# Substitutions in a nanobody against an acyl carrier protein

The target is an acyl carrier protein from Actinomycetes.

Target sequence: MSTDVATAAETVRRIWTEVLGDAPGNGAGATFFESGGESITATRLVIRIEEELGAEIEVGDIFEEDPTLESLVRLVGARSGGSEVTP

Starting nanobody, numbered sequentially rather than by antibody convention: QVQLQESGGGLVQAGGSLRLSCAASGTTFRIAEMGWYRQAPGKERELVAGIHIGGYTNYADSVKSRFTISRDNAKNTVYLQMNSLKPEDTAVYYCAAVPYGLGGTIYWGQGTQVTVSS

Structure prediction before any mutation:
Amino acid sequence: MSTDVATAAETVRRIWTEVLGDAPGNGAGATFFESGGESITATRLVIRIEEELGAEIEVGDIFEEDPTLESLVRLVGARSGGSEVTP
Amino acid sequence: QVQLQESGGGLVQAGGSLRLSCAASGTTFRIAEMGWYRQAPGKERELVAGIHIGGYTNYADSVKSRFTISRDNAKNTVYLQMNSLKPEDTAVYYCAAVPYGLGGTIYWGQGTQVTVSS
Repeated sequence: MSTDVATAAETVRRIWTEVLGDAPGNGAGATFFESGGESITATRLVIRIEEELGAEIEVGDIFEEDPTLESLVRLVGARSGGSEVTP
Repeated sequence: QVQLQESGGGLVQAGGSLRLSCAASGTTFRIAEMGWYRQAPGKERELVAGIHIGGYTNYADSVKSRFTISRDNAKNTVYLQMNSLKPEDTAVYYCAAVPYGLGGTIYWGQGTQVTVSS
């Protein structure tokens, strides 16, 4: 139940690895483009995140910010559902 | 199935220009990303240019300022204007497309040969 945030983070990390392949840019500090990302992989990343998590992440968030994996995890968390609860 | 039809390849002298076109069909989903990759004999396929439905573009450094990518979203068609062509641009050029709603799948064209003679 309370693992939904951790599961979202795990999902983002998995998608990142699948989209960018198994050749990360030398550790956790590498940005998307430093990790070998480009426009096709950015688009795939965003599509996968929206489809699996429902987060409102746009390709512009990747191109403009050039995030690290960790900053992307935080961004997705901020956009995945927030604190709003419906009855 | 998404189907991609490329056109516009051919033989051209160095310094010349070509315009490639590629139309996507076979899906009701909008095409999020379209682009061009190329592969020379004995080399790996490499990105040439990509364009997102929202307008973001990305170019390989080797073609920046010489090539221009554009798209017509109503026709699901991507174009590559190639100017100041060099023998090093000789390759098979592949159209690529990533539609929404299909799990981020990349669809590829059959390729069109571009040959730049010195």

All structures and effects on binding described here are computed predictions, not measurements.

## Gly104Leu

The starting nanobody serves as the working design. Its CDR3 residue Gly104, whose backbone hydrogen-bonds to target Arg44, becomes leucine. The predicted effect is to weaken binding.

Leucine keeps that bond and lies against target Arg44, Ile47 and Arg48, but binder Gly101 and Gly103 lose their backbone hydrogen bonds to target Glu51. The added bulk may disturb the loop's fit. Glycine stays.

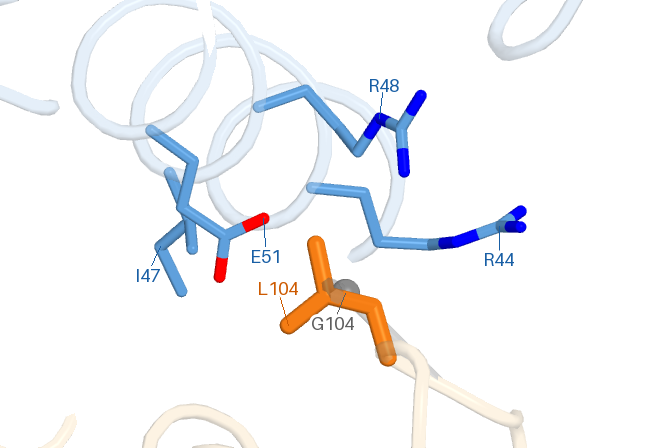
Gly104Leu, with the old residue gray and the new orange, beside target Arg44, Ile47, Arg48 and Glu51 in blue. Throughout, dashed lines are the polar contacts of just the one model drawn; the discussion ignores those that don't recur across predictions.

## Gly50Ser/His52Ile

In CDR2, serine replaces Gly50, which grazes target Ser39, and isoleucine replaces His52, which rests on target Thr43 and Val59. With this pair, the modelled association seems to deteriorate sharply.

No reliable binding arrangement emerges. Crowding at position 50 or loss of the flat histidine ring could be responsible, and neither substitution is kept.

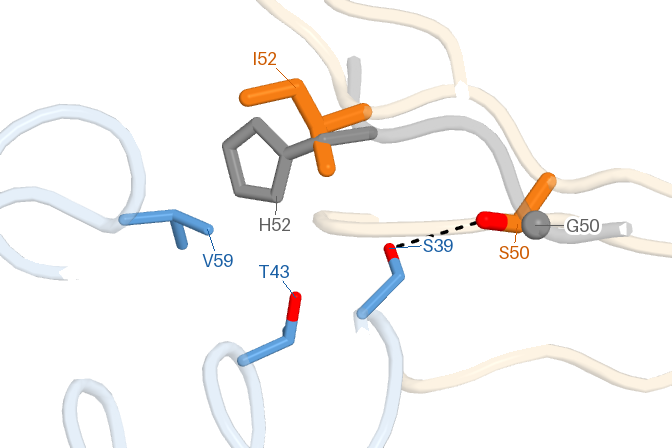
Gly50Ser/His52Ile with target Ser39, Thr43 and Val59.

## Tyr56Thr/Leu102Met

CDR2 Tyr56, here changed to threonine, covers target Val59, Gly60 and Phe63 and hydrogen-bonds to Glu64. CDR3 Leu102, changed to methionine, only brushes target Glu51. With both installed, the nanobody is expected to prove an inferior binder.

Its placement is too uncertain to assign contacts. Tyrosine has more interactions to lose, making its removal the likelier cause. The working design is unchanged.

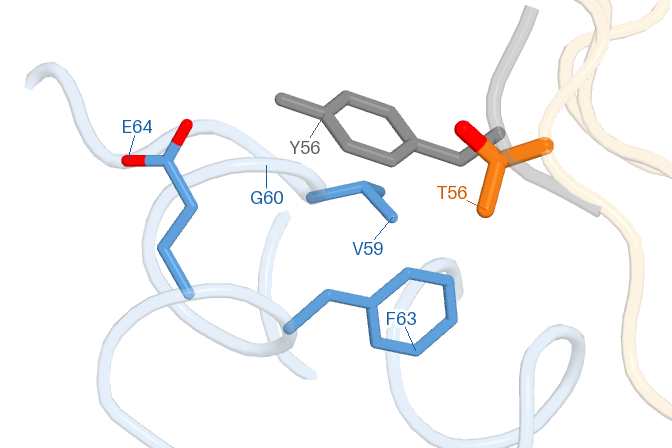
Tyr56Thr with target Val59, Gly60, Phe63 and Glu64.

## Tyr56Asn

Asparagine now replaces the same tyrosine, which spans target Val59, Gly60, Phe63 and Glu64. The prediction for Tyr56Asn suggests poorer binding.

The complex is again uncertain. Asparagine can form hydrogen bonds, but probably lacks the reach and broad surface to cover this patch while engaging Glu64. Tyrosine is retained.

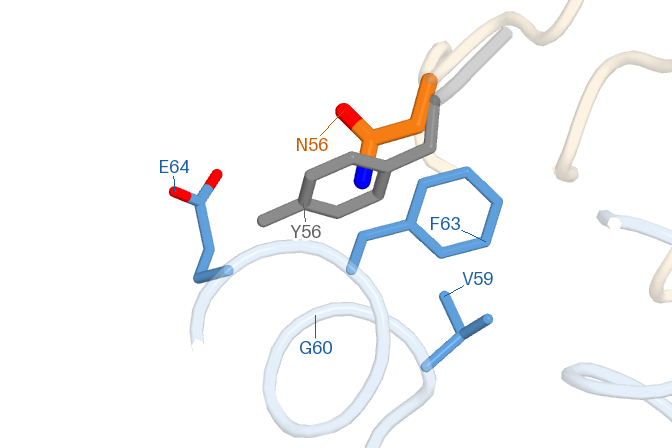
Tyr56Asn overlaid on the working design's pose, with target Val59, Gly60, Phe63 and Glu64.

## Asn58His/Val98Leu/Ile106Gln

Histidine replaces CDR2 Asn58, which contacts target Ser39 and hydrogen-bonds to its backbone. Leucine and glutamine replace CDR3 Val98 and Ile106, both seated against target Ile40 and Arg44. Evaluated computationally, the combination hurts binding.

No dependable structure results. Reshaping the hydrophobic pair and making it more polar may spoil the fit around Ile40, although histidine could also be at fault. All three are dropped.

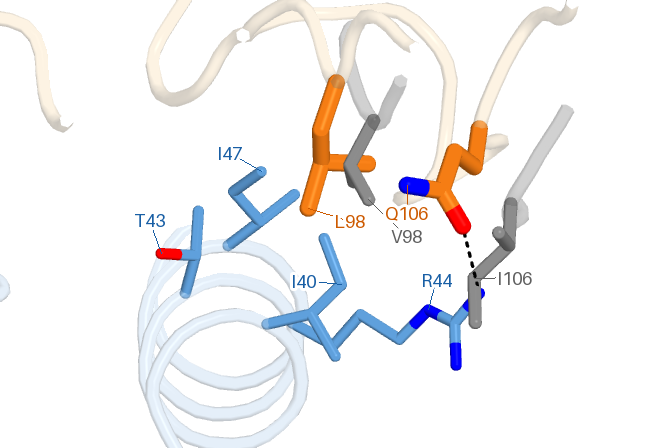
Val98Leu/Ile106Gln with target Ile40, Thr43, Arg44 and Ile47.

## Pro99Glu

CDR3 Pro99, in marginal contact with target Ile47, becomes glutamate. Here predicted binding suffers greatly.

The nanobody cannot be placed with confidence. Proline restricts the backbone and may hold CDR3 in shape, while glutamate adds flexibility and a charge near a hydrophobic residue. Proline stays.

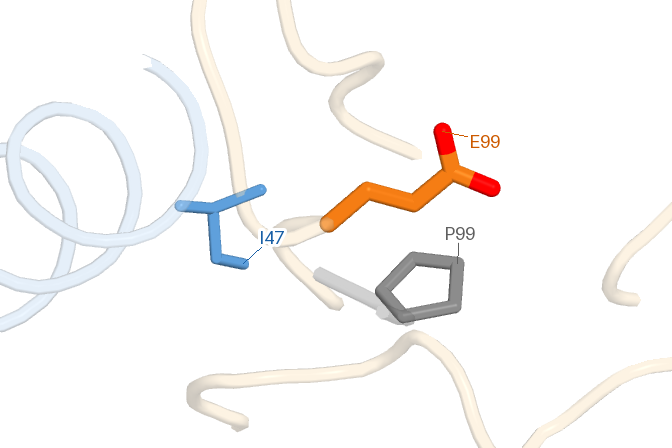
Pro99Glu overlaid on the working design's pose, with target Ile47.

## Tyr56Thr

Threonine, now as the only substitution, replaces the tyrosine that meets target Val59, Gly60, Phe63 and Glu64. What this does to predicted binding is weaken it.

Thr56 makes no persistent contact with the target, so a short polar side chain seems unable to stand in for the aromatic ring. The working design keeps Tyr56.

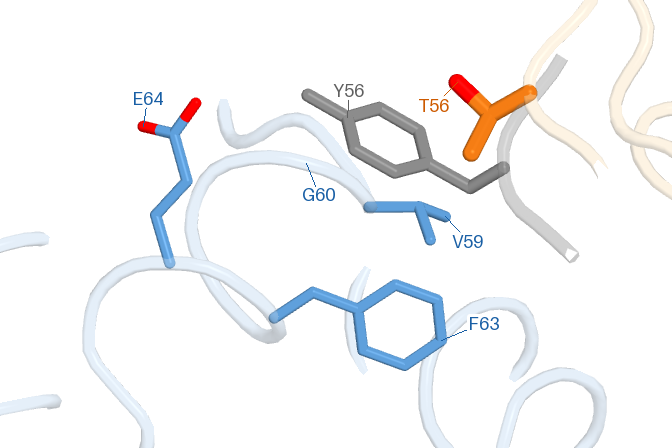
Tyr56Thr beside target Val59, Gly60, Phe63 and Glu64.

## Val98Ala/Leu102Gly

Two CDR3 residues shrink: Val98, against target Ile40 and Arg44, becomes alanine, and Leu102, at the edge of target Glu51, becomes glycine. With these substitutions, the computed association appears to worsen.

The new contacts cannot be read reliably. Alanine may leave a gap over Ile40, or glycine may loosen the loop. Neither is carried forward.

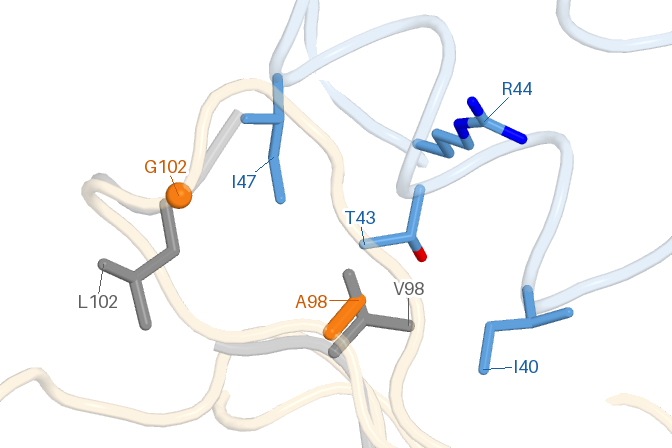
Val98Ala/Leu102Gly with target Ile40, Thr43, Arg44 and Ile47.

## Asn58Asp

CDR2 Asn58, which touches target Ser39 and bonds to its backbone, becomes the similarly shaped but negatively charged aspartate. With Asn58Asp installed, the nanobody is predicted to be a superior binder.

Asp58 makes the same contacts, so these alone do not explain the gain. Ser39 lies at the start of a helix, where exposed backbone NH groups often favor a negative partner, and aspartate may benefit from this. This becomes the working design.

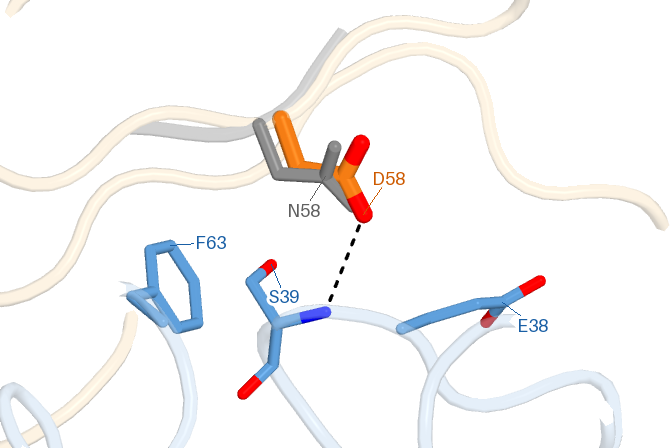
Asn58Asp with target Glu38, Ser39 and Phe63.

## Glu33Phe/Gly104Leu

Phenylalanine replaces CDR1 Glu33, which lies against target Ser39, Ile40 and Thr43 and hydrogen-bonds to the serine and threonine. Leucine replaces Gly104, the backbone partner of target Arg44. The calculation suggests poorer binding.

Phe33 keeps the packing without the hydrogen bonds, while Leu104 keeps its backbone bond and meets target Arg44, Ile47 and Arg48. Elsewhere, binder His52 gains a hydrogen bond to target Thr43, and Asp58 reaches target Phe63. However, binder Leu47 leaves target Glu38, and Tyr56 and Asp58 lose their bonds to target Glu64 and the Ser39 backbone, respectively.

The extra bulk seems to shift the interface. Since Gly104Leu is already unfavorable alone, phenylalanine's role is unclear. Both are discarded.

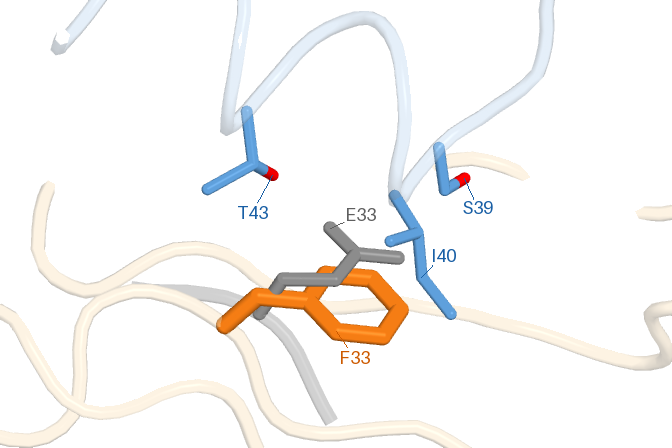
Glu33Phe with target Ser39, Ile40 and Thr43.

## Glu33His/Gly54Phe

Glu33, facing target Ser39, Ile40 and Thr43, now becomes histidine. CDR2 Gly54, which has no lasting target contact, becomes phenylalanine. On evaluation, the pair helps predicted binding.

His33 touches the same three residues without glutamate's hydrogen bonds, Phe54 just reaches target Val59, and binder Asp58 gains another hydrogen bond to Ser39. Removing one negative charge near Ser39 may let Asp58 settle better, but neither substitution can be credited alone. Both join the working design.

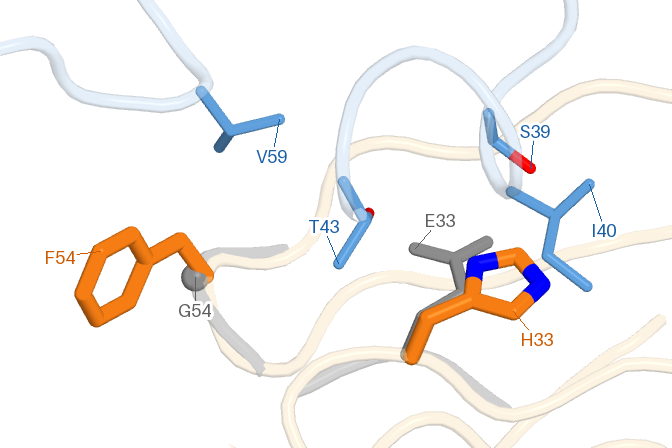
Glu33His/Gly54Phe with target Ser39, Ile40, Thr43 and Val59.

## Phe29Tyr/Thr57Lys/Gly103Ser

CDR1 Phe29, with no stable target contact, becomes tyrosine. CDR2 Thr57, which skims target Phe63, becomes lysine. CDR3 Gly103, whose backbone bonds to target Glu51, becomes serine. For this combination, modelled binding improves.

Ser103 preserves the backbone bond and adds a side-chain hydrogen bond to Glu51, while Tyr29 and Lys57 gain no contacts. A hydroxyl suits that carboxylate and is a plausible explanation, though it is not tested separately. All three enter the working design.

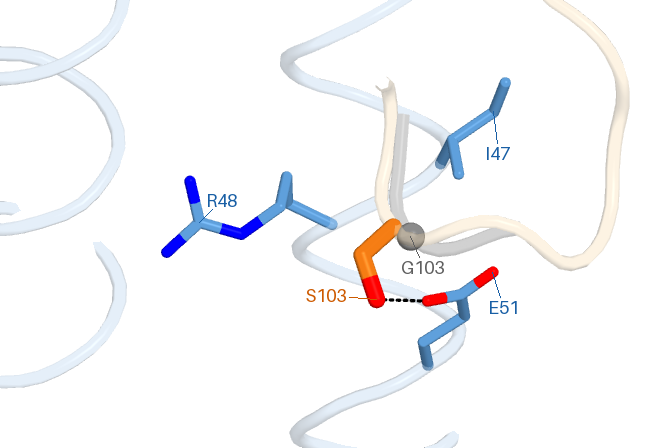
Gly103Ser with target Ile47, Arg48 and Glu51.

## Gly50Tyr

CDR2 Gly50, only lightly touching target Ser39, becomes tyrosine. The computed effect is to weaken binding severely.

No trustworthy pose is found. Both serine, in its earlier pairing, and tyrosine accompany large losses, suggesting little room for a side chain here. Glycine is retained.

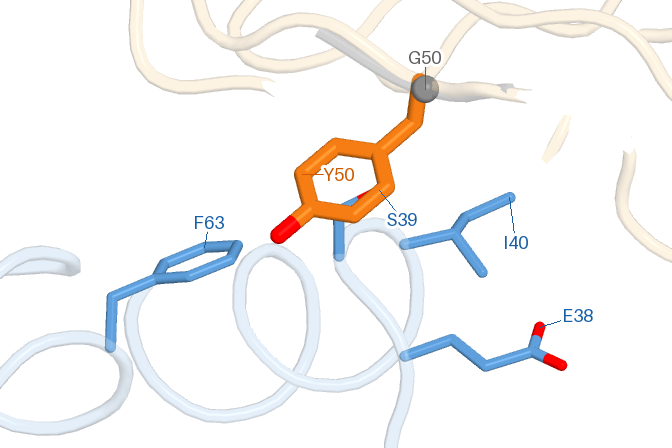
Gly50Tyr overlaid on the working design's pose, with target Glu38, Ser39, Ile40 and Phe63.

## Tyr56Ser/Asp58Gly

Serine replaces Tyr56, which rests on target Val59, Gly60, Phe63 and Glu64 and bonds to the last. Glycine replaces Asp58, which bonds to both the backbone and side chain of target Ser39. With these changes, the predicted association seems to deteriorate greatly.

The nanobody sits differently: Ser56 hydrogen-bonds to the backbone of target Gly37, and Gly58 merely grazes target Glu38, Ser39 and Ile40. The two original side chains probably help orient CDR2, and both stay.

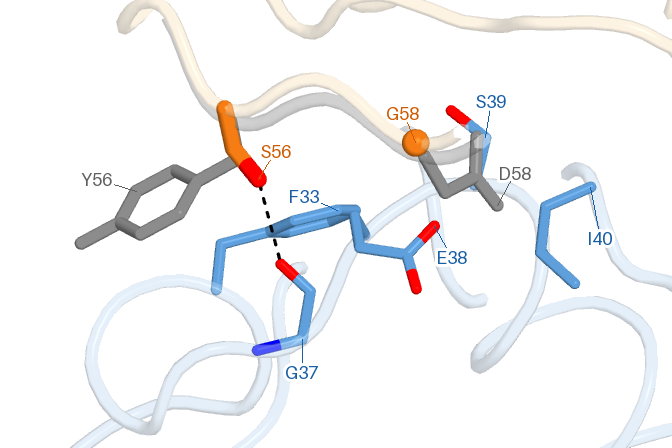
Tyr56Ser/Asp58Gly, with the working design overlaid on the new pose, beside target Phe33, Gly37, Glu38, Ser39 and Ile40.

## His33Ile/Val98Ser

His33, against target Ser39, Ile40 and Thr43, becomes isoleucine. Val98, against target Ile40, Thr43 and Arg44, becomes serine. With both in place, the nanobody is expected to be a far inferior binder.

Its position is unresolved. Exchanging a flat ring for a branched chain, and a hydrophobic group for a small polar one, may disrupt the shared packing around Ile40 and Thr43. Neither is adopted.

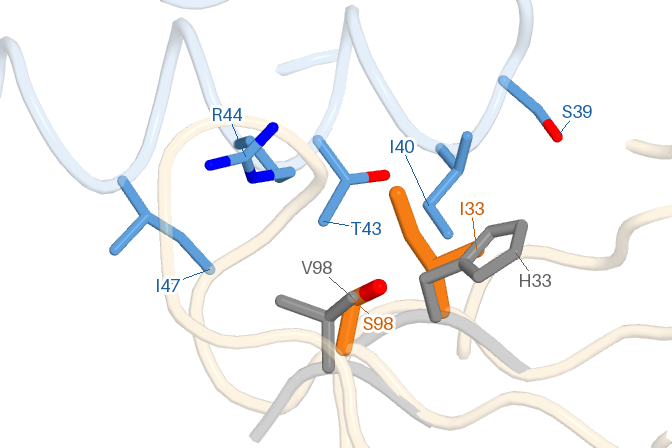
His33Ile/Val98Ser overlaid on the working design's pose, with target Ser39, Ile40, Thr43, Arg44 and Ile47.

## Gly104Phe

Gly104, still bonded through its backbone to target Arg44, becomes phenylalanine. Modelling suggests much poorer binding.

Phe104 lies against target Arg44 and Arg48 but loses the backbone bond. Binder Gly101 and Ser103 also lose their backbone bonds to target Glu51, although framework Tyr37 gains a hydrogen bond to target Glu38. As with leucine, the new packing apparently fails to repay the disturbance caused by bulk. Glycine stays.

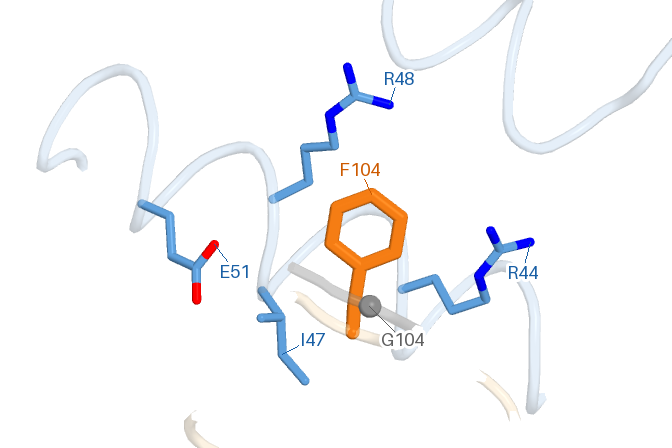
Gly104Phe with target Arg44, Ile47, Arg48 and Glu51.

## The final design and what the target favors

The best design carries Phe29Tyr/Glu33His/Gly54Phe/Thr57Lys/Asn58Asp/Gly103Ser. It is predicted to bind far better than the starting nanobody, and its interface is modelled with confidence.

Final sequence: QVQLQESGGGLVQAGGSLRLSCAASGTTYRIAHMGWYRQAPGKERELVAGIHIFGYKDYADSVKSRFTISRDNAKNTVYLQMNSLKPEDTAVYYCAAVPYGLSGTIYWGQGTQVTVSS

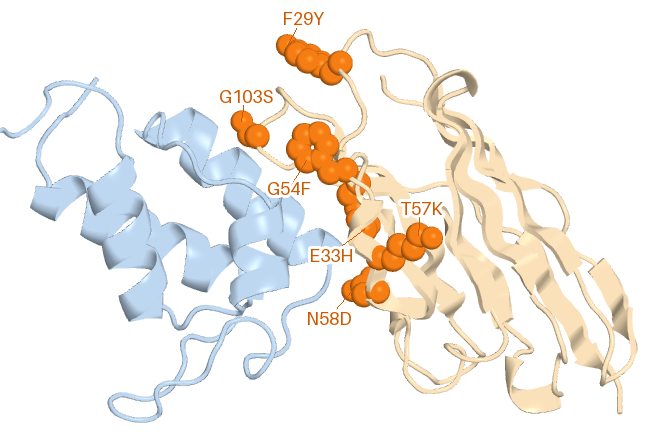
The final complex, with the target pale blue, the binder pale orange and the side chains that differ from the start as orange spheres.

Around target Ser39, the predictions favor aspartate at binder position 58, the only gain traced to a single substitution. They favor histidine at 33 in combination with phenylalanine at 54. The target patch of Val59, Gly60, Phe63 and Glu64 is best served by the ring and hydroxyl of binder Tyr56, with His52 alongside on target Thr43 and Val59.

Along the target helix bearing Ile40, Arg44 and Ile47, the favored design offers nonpolar surface from Val98, Ile106, Tyr100 and framework Tyr37. Small CDR3 residues supply the hydrogen bonds: Gly101 and Ser103 to target Glu51, and Gly104 to target Arg44.

The predictions argue against bulk at binder positions 50 and 104, short polar residues at 56, and glutamate in place of Pro99. They also support keeping His52, Val98 and Ile106, though that evidence comes only from combined substitutions.